Researcher: The target is a PTS EIIB type-5 domain-containing protein from Bacillota, and the sequence here may be only one domain of it. The binder is a nanobody of 113 residues, and both chains are numbered sequentially.
Target sequence: MDQPIVCISPGPRGWGIPLEVSISDKRRKIVCIAGGGIHPVAKRIAELSGGEAVDGFTTIVPDAETACVVVNCGGTLRLGLFPKKGLKTVNINPVSPSGPFAAFIKPGIYVSAVGLAQIQVKKEESP
Starting binder: EVQLVESGGGVVQPGGSLRLSCVASRIIVSKSAMAWYRQTPGNQRDWLATILEDGDTVYADSVKGRFTVSRDNAKNTVYLQMNSLRPEDTALYYCRDNTRGYWGQGTLVTVSS

Backbone model:
């Protein structure tokens, strides 16, 4: 099944390696828990992936339906909660892995300092 | 309300070509990420190609080199040029405004000898 692959790079002073997000039959939701509704970063990931951006404060989305989570987390307390669940996590804030769940924040599951410029559809390299 | 109307489908022999059109109303195609998908019976819709707001294009590996997405902003229309068609390209083809989540009703392409 062909689906676009969205590549999400760390921004200035951000942490991580580029994160790849795609949707599937079951995992179609881009869950935004950044506050203030659906952040433009979550909307852009949904646009490019063909998925659906959802305000996670107003709608309960099962983990099994979640393609990635968008947070705006400046603190250490809950940063690794979604990586601990195995959920790819995009943080608008530049925060590096820290806090009680830091052991779950590994390259390939978490990326930080993400703005619109960091979100691209993966293209095959050409000469 | 937003409407996307696909046309240009039909019956074609293997190796042939078709150009699909998607005429949009109540949106401006150059301000949306516009995409083509296809669906065979009993399967989910497969992504084929996207044309971004700036005109940049991205293709699924299965159609790269054979299909070309383009648009005509003056006609508010997105196209899918399909070349070197194969029987496995037989499907219902959909246009989608991925920015707003609207689907067209689809146009049928049949590739058979």
């Amino acid at each position: 099944m062909d689906q676009p692959i969205v590549c999400i790079s760390p921004g200035p002073r951000g942490w991580g390696i580029p994160l790849e997000v795609s949707i599937s039959d079951k995992r179609r939701k881009i869950v935004c828990i950044a506050g203030g509704g659906i952040h433009p970063v979550a909307k852009r990931i949904a646009e490019l992936s063909g998925g659906e951006a959802v305000d996670g404060f107003t709608t309960i989305v099962p983990d099994a339906e979640t393609a990635c989570v968008v947070v705006n987390c400046g603190g250490t307390l809950r940063l690794g909660l979604f990586p601990k669940k195995g959920l790819k996590t995009v943080n608008i804030n530049p925060v590096s892995p820290s806090g009680p769940f830091a052991a779950f924040i590994k390259p390939g599951i978490y990326v930080s300092a993400v703005g619109l410029a960091q979100i691209q559809v993966k293209k095959e390299e050409s000469p | 309300e937003v409407q996307l109307v696909e046309s240009g489908g039909g019956v074609v022999q293997p190796g042939g070509s078709l150009r699909l059109s998607c005429v949009a109303s109540r949106i401006i195609v150059s301000k949306s990420a516009m995409a083509w998908y296809r669906q065979t019976p009993g399967n989910q819709r497969d992504w084929l190609a996207t044309i971004l707001e700036d005109g940049d294009t991205v293709y699924a590996d299965s159609v790269k080199g054979r299909f070309t997405v383009s648009r005509d902003n003056a006609k508010n229309t997105v196209y899918l040029q399909m070349n070197s068609l194969r029987p496995e390209d037989t499907a219902l083809y959909y246009c989608r405004d991925n920015t707003r989540g609207y689907w067209g009703q689809g146009t049928l392409v049949t590739v058979s000898s």
Which part of the target matters here?

Modeller: The site combines a helix carrying Arg44, Glu47 and Leu48, a strand residue, Val121, and loops with Met1 to Pro4, Asp25, Gly50, Gly51 and Lys122 to Glu124. It therefore offers both charges and a small hydrophobic patch. Every structure and every binding effect discussed here is computed, not measured. The starting binder has no pose reliable enough to read contacts from.

Researcher: The first step pairs two neighbours in CDR2, Thr57Ile + Val58Trp. What the old residues touch is unknown. Should I expect the pair to leave binding to the target intact, or change it?

Modeller: Change it, for the worse, by prediction. The starting binder stays the best design so far. The new pose is unreliable too, so contacts explain nothing. Tryptophan is far bulkier than valine and may be hard to accommodate, but the two substitutions can't be separated.

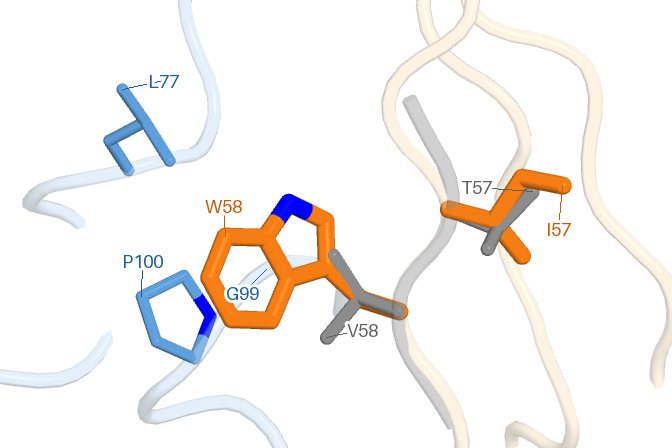
Val58Trp and Thr57Ile, with the old side chains gray, the new ones orange and target residues Leu77, Gly99 and Pro100 blue. These views use one predicted model apiece and draw its polar contacts as dashes; the description keeps to bonds found in a majority of the models.

Researcher: Next is Asp56Ser + Asn98Ser, one change in CDR2 and one in CDR3, again with no trustworthy contacts beforehand. Does the binder bind the target better with the pair?

Modeller: No, worse, according to the prediction, and the starting binder is kept. There are still no dependable contacts. Serine is shorter than asparagine, so position 98 may lose reach, but neither substitution can be singled out.

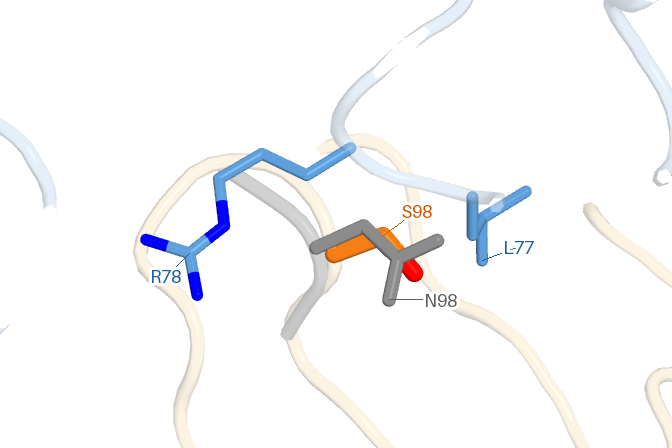
Asn98Ser, with target residues Leu77 and Arg78.

Researcher: Now a single substitution in CDR2, Leu52Glu. The old leucine's contacts are unknown. If this were the only difference from the best design so far, would binding remain the same?

Modeller: No, it is predicted to decrease, so Leu52 stays. No reliable contacts emerge for Glu52. A plausible reason is that a charged side chain replaces a hydrophobic one, which is costly if the position faces a nonpolar surface.

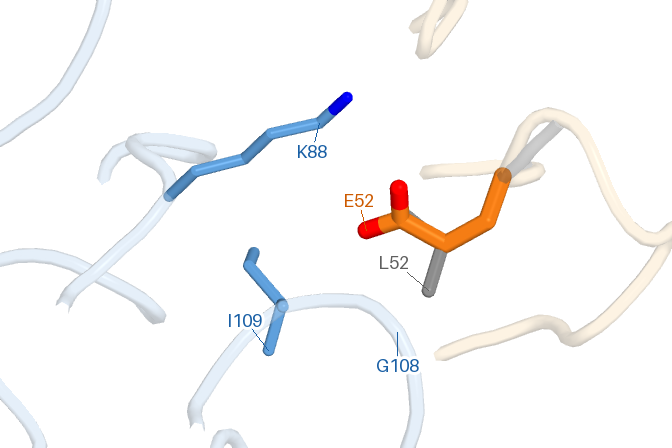
Leu52Glu, with target residues Lys88, Gly108 and Ile109.

Researcher: Val58Leu comes next, alone, in CDR2. Nothing dependable is known of what Val58 touches. Tell me if it compromises binding.

Modeller: Yes, binding is compromised in the prediction, and Val58 is retained. Leucine is only slightly larger than valine and equally hydrophobic. Without a reliable pose on either side, the contacts don't explain the drop.

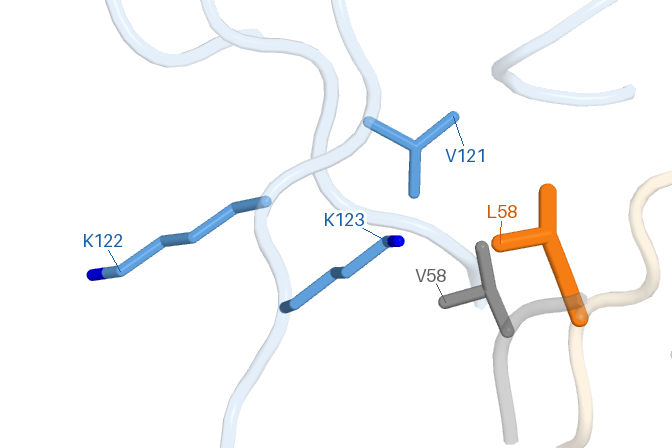
Val58Leu, with target residues Val121, Lys122 and Lys123.

Researcher: Back to position 52, this time with an aromatic residue, Leu52Tyr. The leucine's contacts remain unknown. Should I expect it to leave binding intact, or change it?

Modeller: Change it, for the worse, as modelled. Leu52 stays once more. Tyr52 has no trustworthy contacts either. Its bulk, or its polar hydroxyl, may suit the position less well than a plain aliphatic side chain.

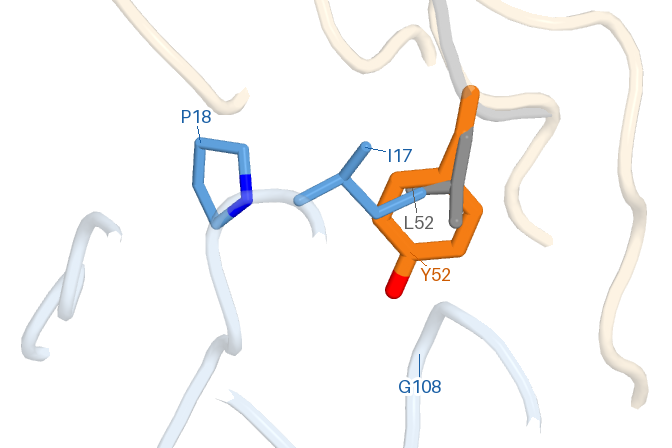
Leu52Tyr, with target residues Ile17, Pro18 and Gly108.

Researcher: The next step is Lys31Glu in CDR1 + Thr99Lys in CDR3. Neither old residue has a contact we can rely on. Does the binder bind the target better with both?

Modeller: Yes, better, by prediction, and both substitutions are carried forward. Contacts can now be read. Lys99 lies against the target's Glu47, while Glu31 holds no lasting contact with the target. Opposite charges probably favour Lys99 beside Glu47, though the step doesn't show how much each substitution contributes.

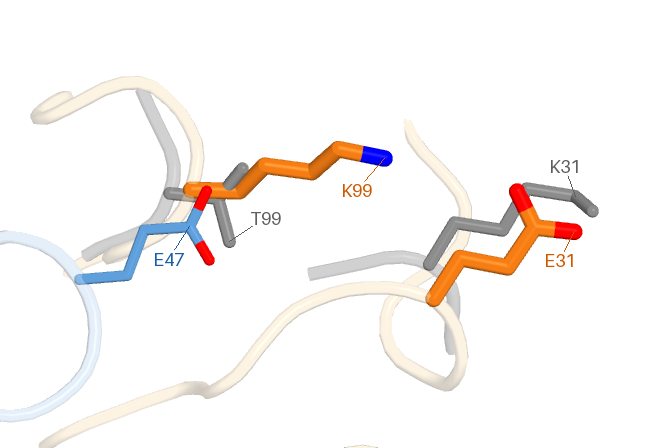
Thr99Lys and Lys31Glu, with target residue Glu47.

Researcher: Leu52Tyr again, now on this new background, where Leu52 only grazes the target's Leu48 and Val121. If it were the only difference from the best design so far, would binding remain the same?

Modeller: No, it is predicted to decrease, and by a large margin. Leu52 is kept. The reliable pose is lost, so Tyr52 has no contacts to report. The larger, partly polar ring probably fits poorly near two aliphatic target residues.

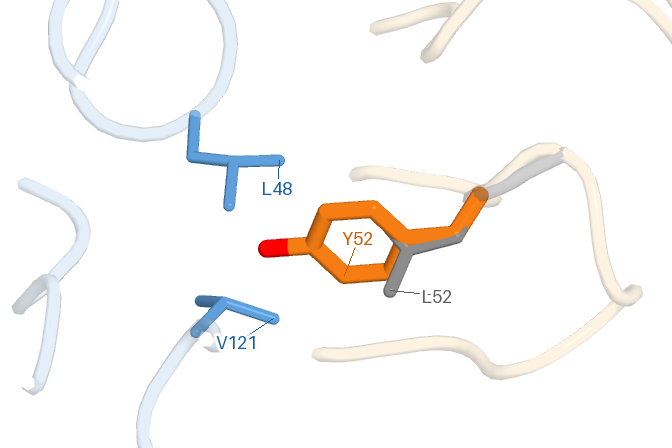
Leu52Tyr laid onto the earlier design's pose, with target residues Leu48 and Val121.

Researcher: The same position takes a different side chain, Leu52Ile. The leucine still only grazes Leu48 and Val121. Tell me if this compromises binding.

Modeller: It doesn't; it strengthens predicted binding greatly, and Ile52 is carried forward. Ile52 now sits firmly against Val121. Elsewhere, the binder's Ala33 lies against Glu47 and hydrogen-bonds to it through its backbone, and Lys64 forms a salt bridge with Glu124. Some contacts go: Gln44 leaves Met1, Ser62 loses a hydrogen bond to Asp2, and Arg96 no longer rests on Gly50. Isoleucine is as hydrophobic as leucine but differently branched, which may suit Val121 better.

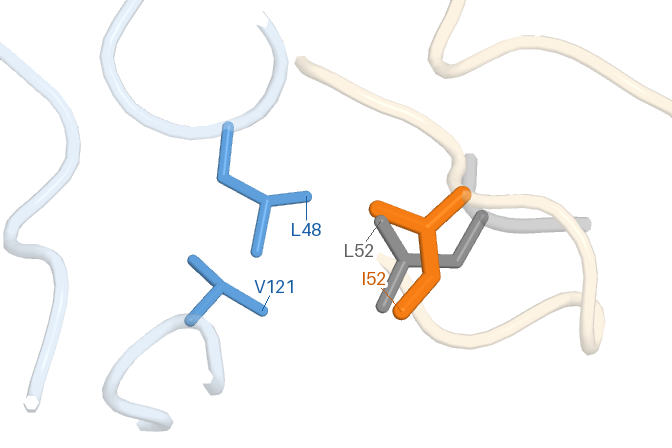
Leu52Ile, with target residues Leu48 and Val121.

Researcher: In CDR3, Arg96 hydrogen-bonds through its side chain to the backbone of the target's Gly50. The substitution is Arg96Lys. Should I expect it to leave binding intact, or change it?

Modeller: Change it, for the much worse, in the prediction, so Arg96 stays. Lys96 keeps the hydrogen bond to Gly50's backbone but also brings its positive charge close to the target's Arg28. That repulsion may contribute, although arginine is positive too, so charge alone isn't the full explanation.

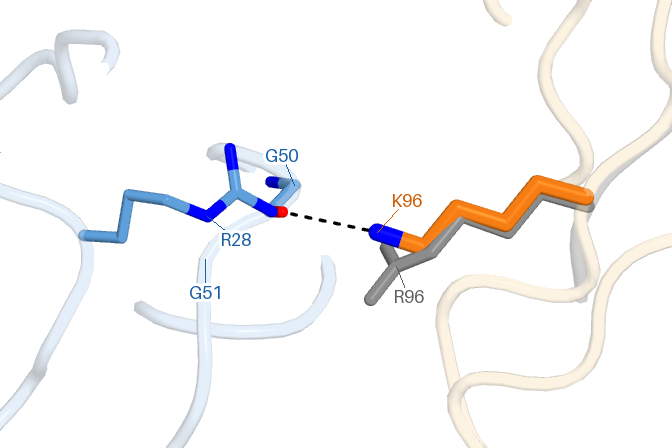
Arg96Lys, with target residues Arg28, Gly50 and Gly51.

Researcher: Two CDR2 substitutions come together, Asp56Thr + Val58Leu. Asp56 has a salt bridge with the target's Lys123, and Val58 rests against Val121. Does the binder bind the target better with them?

Modeller: Yes, better, as computed, and both are carried forward. Thr56 gives up the salt bridge but still lies along Lys123, and Leu58 keeps the contact with Val121. The binder's Asp61 also gains hydrogen bonds to the backbone of Met1. Leucine's extra hydrophobic bulk may help against Val121, but the gain belongs to the pair. Val58Leu alone lowers predicted binding in the starting binder, so background may matter.

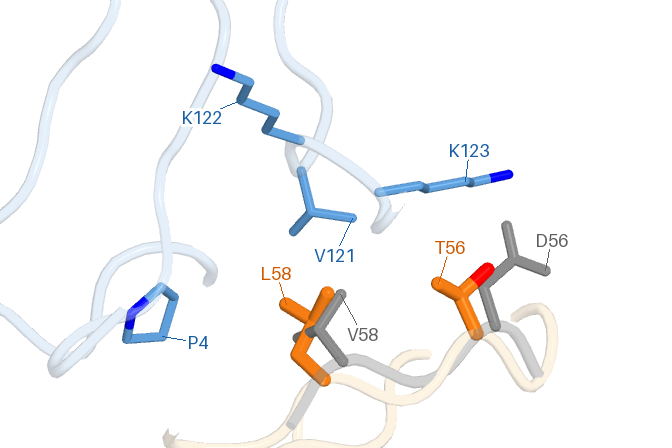
Val58Leu and Asp56Thr, with target residues Pro4, Val121, Lys122 and Lys123.

Researcher: Lys99 in CDR3 lies against the target's Glu47. The substitution is Lys99Gly. If it were the only difference from the best design so far, would binding remain the same?

Modeller: No, it is expected to decrease, and Lys99 is kept. Gly99 merely skims Glu47, and Lys64 no longer rests against Glu124. Glycine has no side chain and no positive charge to offer Glu47, which probably accounts for the loss.

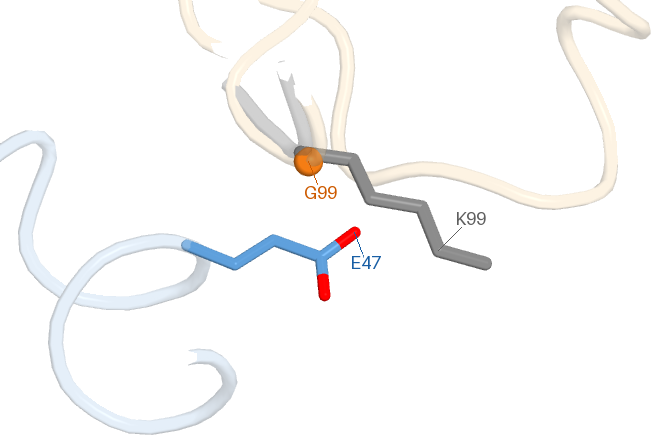
Lys99Gly, with target residue Glu47.

Researcher: Now Ala33Asp in CDR1 + Tyr59Asp in CDR2. Ala33 lies against Glu47 and hydrogen-bonds to it through its backbone, while Tyr59 just brushes Met1. Tell me if the pair compromises binding.

Modeller: Yes, predicted binding is badly compromised, and both old residues stay. No reliable pose remains. An aspartate at position 33 would put a negative charge near Glu47, a likely source of repulsion, but this step can't separate the two.

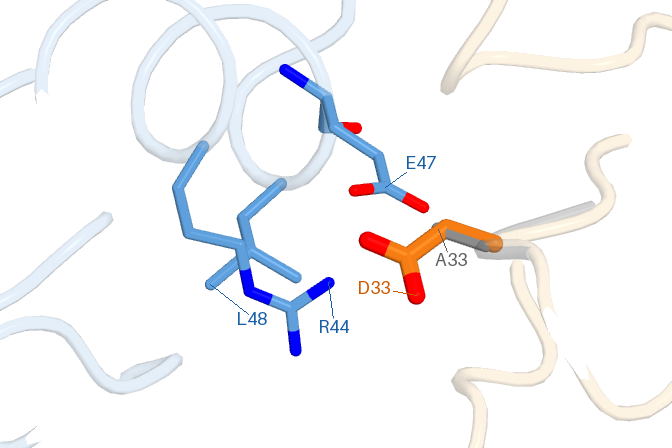
Ala33Asp laid onto the earlier design's pose, with target residues Arg44, Glu47 and Leu48.

Researcher: The next step is Thr56Asp + Arg96His. Thr56 lies along Lys123, and Arg96's side chain hydrogen-bonds to the backbone of Gly50. Should I expect the pair to leave binding intact, or change it?

Modeller: Change it, for the much worse, by prediction. Thr56 and Arg96 are retained. The pose is no longer dependable, so there are no new contacts to cite. Histidine is shorter than arginine and may not reach Gly50, but the pair leaves the cause open.

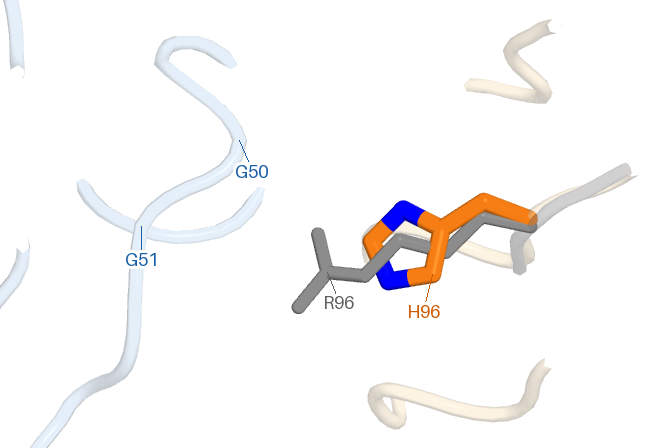
Arg96His laid onto the earlier design's pose, with target residues Gly50 and Gly51.

Researcher: Glu31Gln in CDR1 + Glu53Thr in CDR2 come next. Glu31 only brushes Glu47. Glu53 has a salt bridge with Arg44, despite sitting near the like charge of Glu47. Does the binder bind the target better with both?

Modeller: No, much worse, in the model, so both glutamates stay. The binder settles into a different pose. Thr53 hydrogen-bonds to Glu47 and rests against it, while Gln31 has no lasting contact. Neutral threonine can't replace the salt bridge with Arg44, a probable factor, though the two substitutions remain entangled.

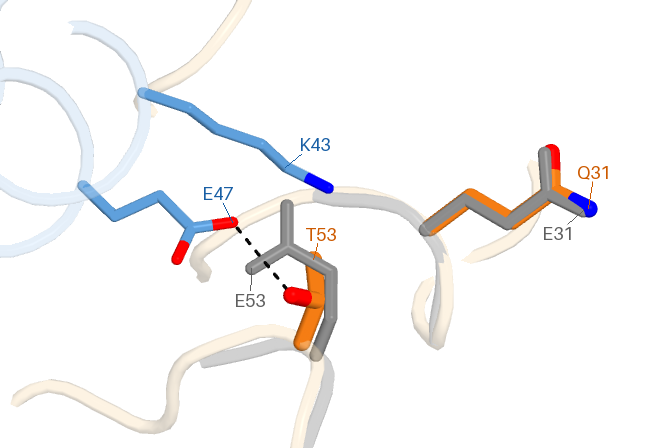
Glu53Thr and Glu31Gln, with target residues Lys43 and Glu47.

Researcher: Ala33 is changed alone this time, Ala33Tyr. It still has its backbone hydrogen bond to Glu47 and lies against that residue. If this were the only difference from the best design so far, would binding remain the same?

Modeller: No, it is predicted to decrease sharply, and Ala33 is kept. The trustworthy pose disappears. The likeliest reason is size: a large aromatic side chain has to fit where a very small one sits close to the target.

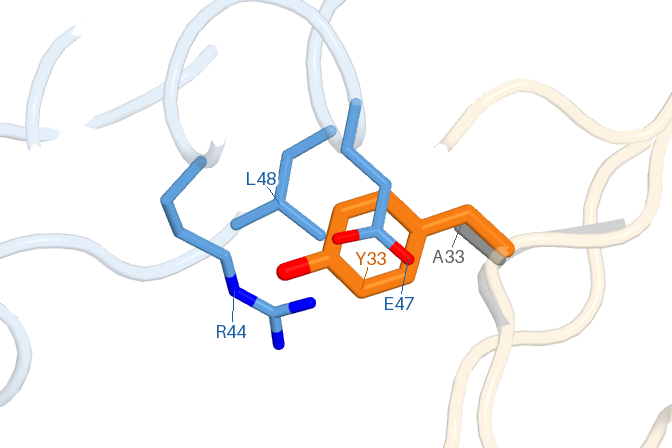
Ala33Tyr laid onto the earlier design's pose, with target residues Arg44, Glu47 and Leu48.

Researcher: Tyr59 in CDR2, which just brushes Met1, is replaced alone in Tyr59Asn. Tell me if it compromises binding.

Modeller: No, binding is intact in the prediction, about the same as before. The best design so far is left unchanged, with Tyr59. Asn59 makes the same light contact with Met1, so this side chain probably contributes little.

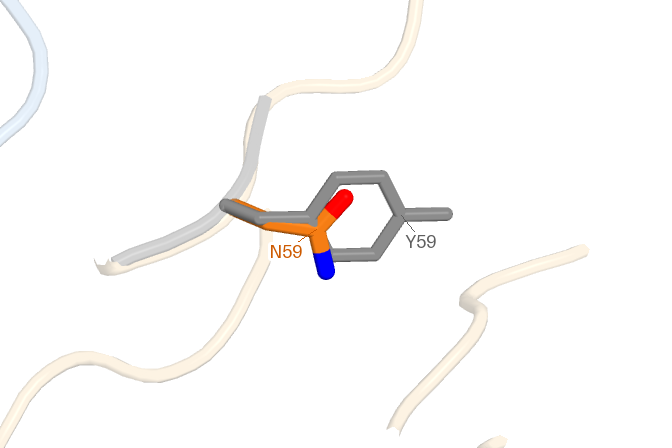
Tyr59Asn, with no target residue close enough to be drawn.

Researcher: Which design is the best overall?

Modeller: The one carrying Lys31Glu, Leu52Ile, Asp56Thr, Val58Leu and Thr99Lys, predicted to bind far better than the starting binder.
Final binder: EVQLVESGGGVVQPGGSLRLSCVASRIIVSESAMAWYRQTPGNQRDWLATIIEDGTTLYADSVKGRFTVSRDNAKNTVYLQMNSLRPEDTALYYCRDNKRGYWGQGTLVTVSS

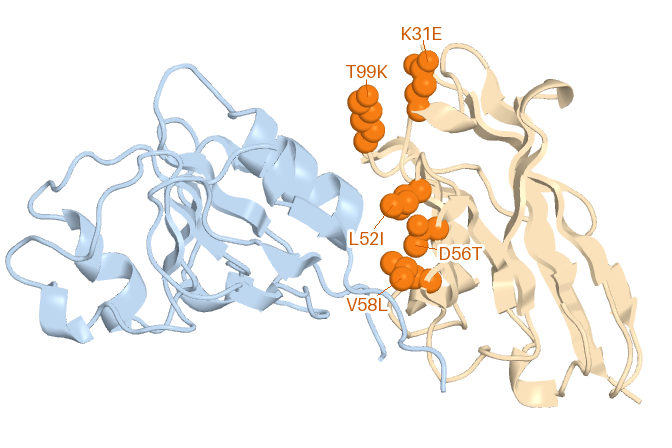
The whole final complex, target pale blue and binder pale orange, with the side chains that differ from the start as orange spheres.

Researcher: What does this target want from a binder?

Modeller: The predictions favor a small residue at 33, close to Glu47; tyrosine there is very damaging, and aspartate fails alongside Tyr59Asp. Position 52 favors isoleucine against Val121, over leucine, tyrosine or glutamate. Position 58 also meets Val121 and accepts an aliphatic side chain, with leucine in the best design, though its own contribution is unproven. In CDR3, Lys99 suits acidic Glu47, and Arg96 suits the backbone of Gly50; even lysine is a poor substitute for that arginine. Glu53 pairs with Arg44 and looks worth keeping, although it is tested only together with position 31. Threonine at 56 works beside Lys123, but its separate effect is unknown. Position 59 tolerates asparagine. The things to avoid are bulk or negative charge at 33, polar or aromatic side chains at 52, and the loss of Lys99's side chain.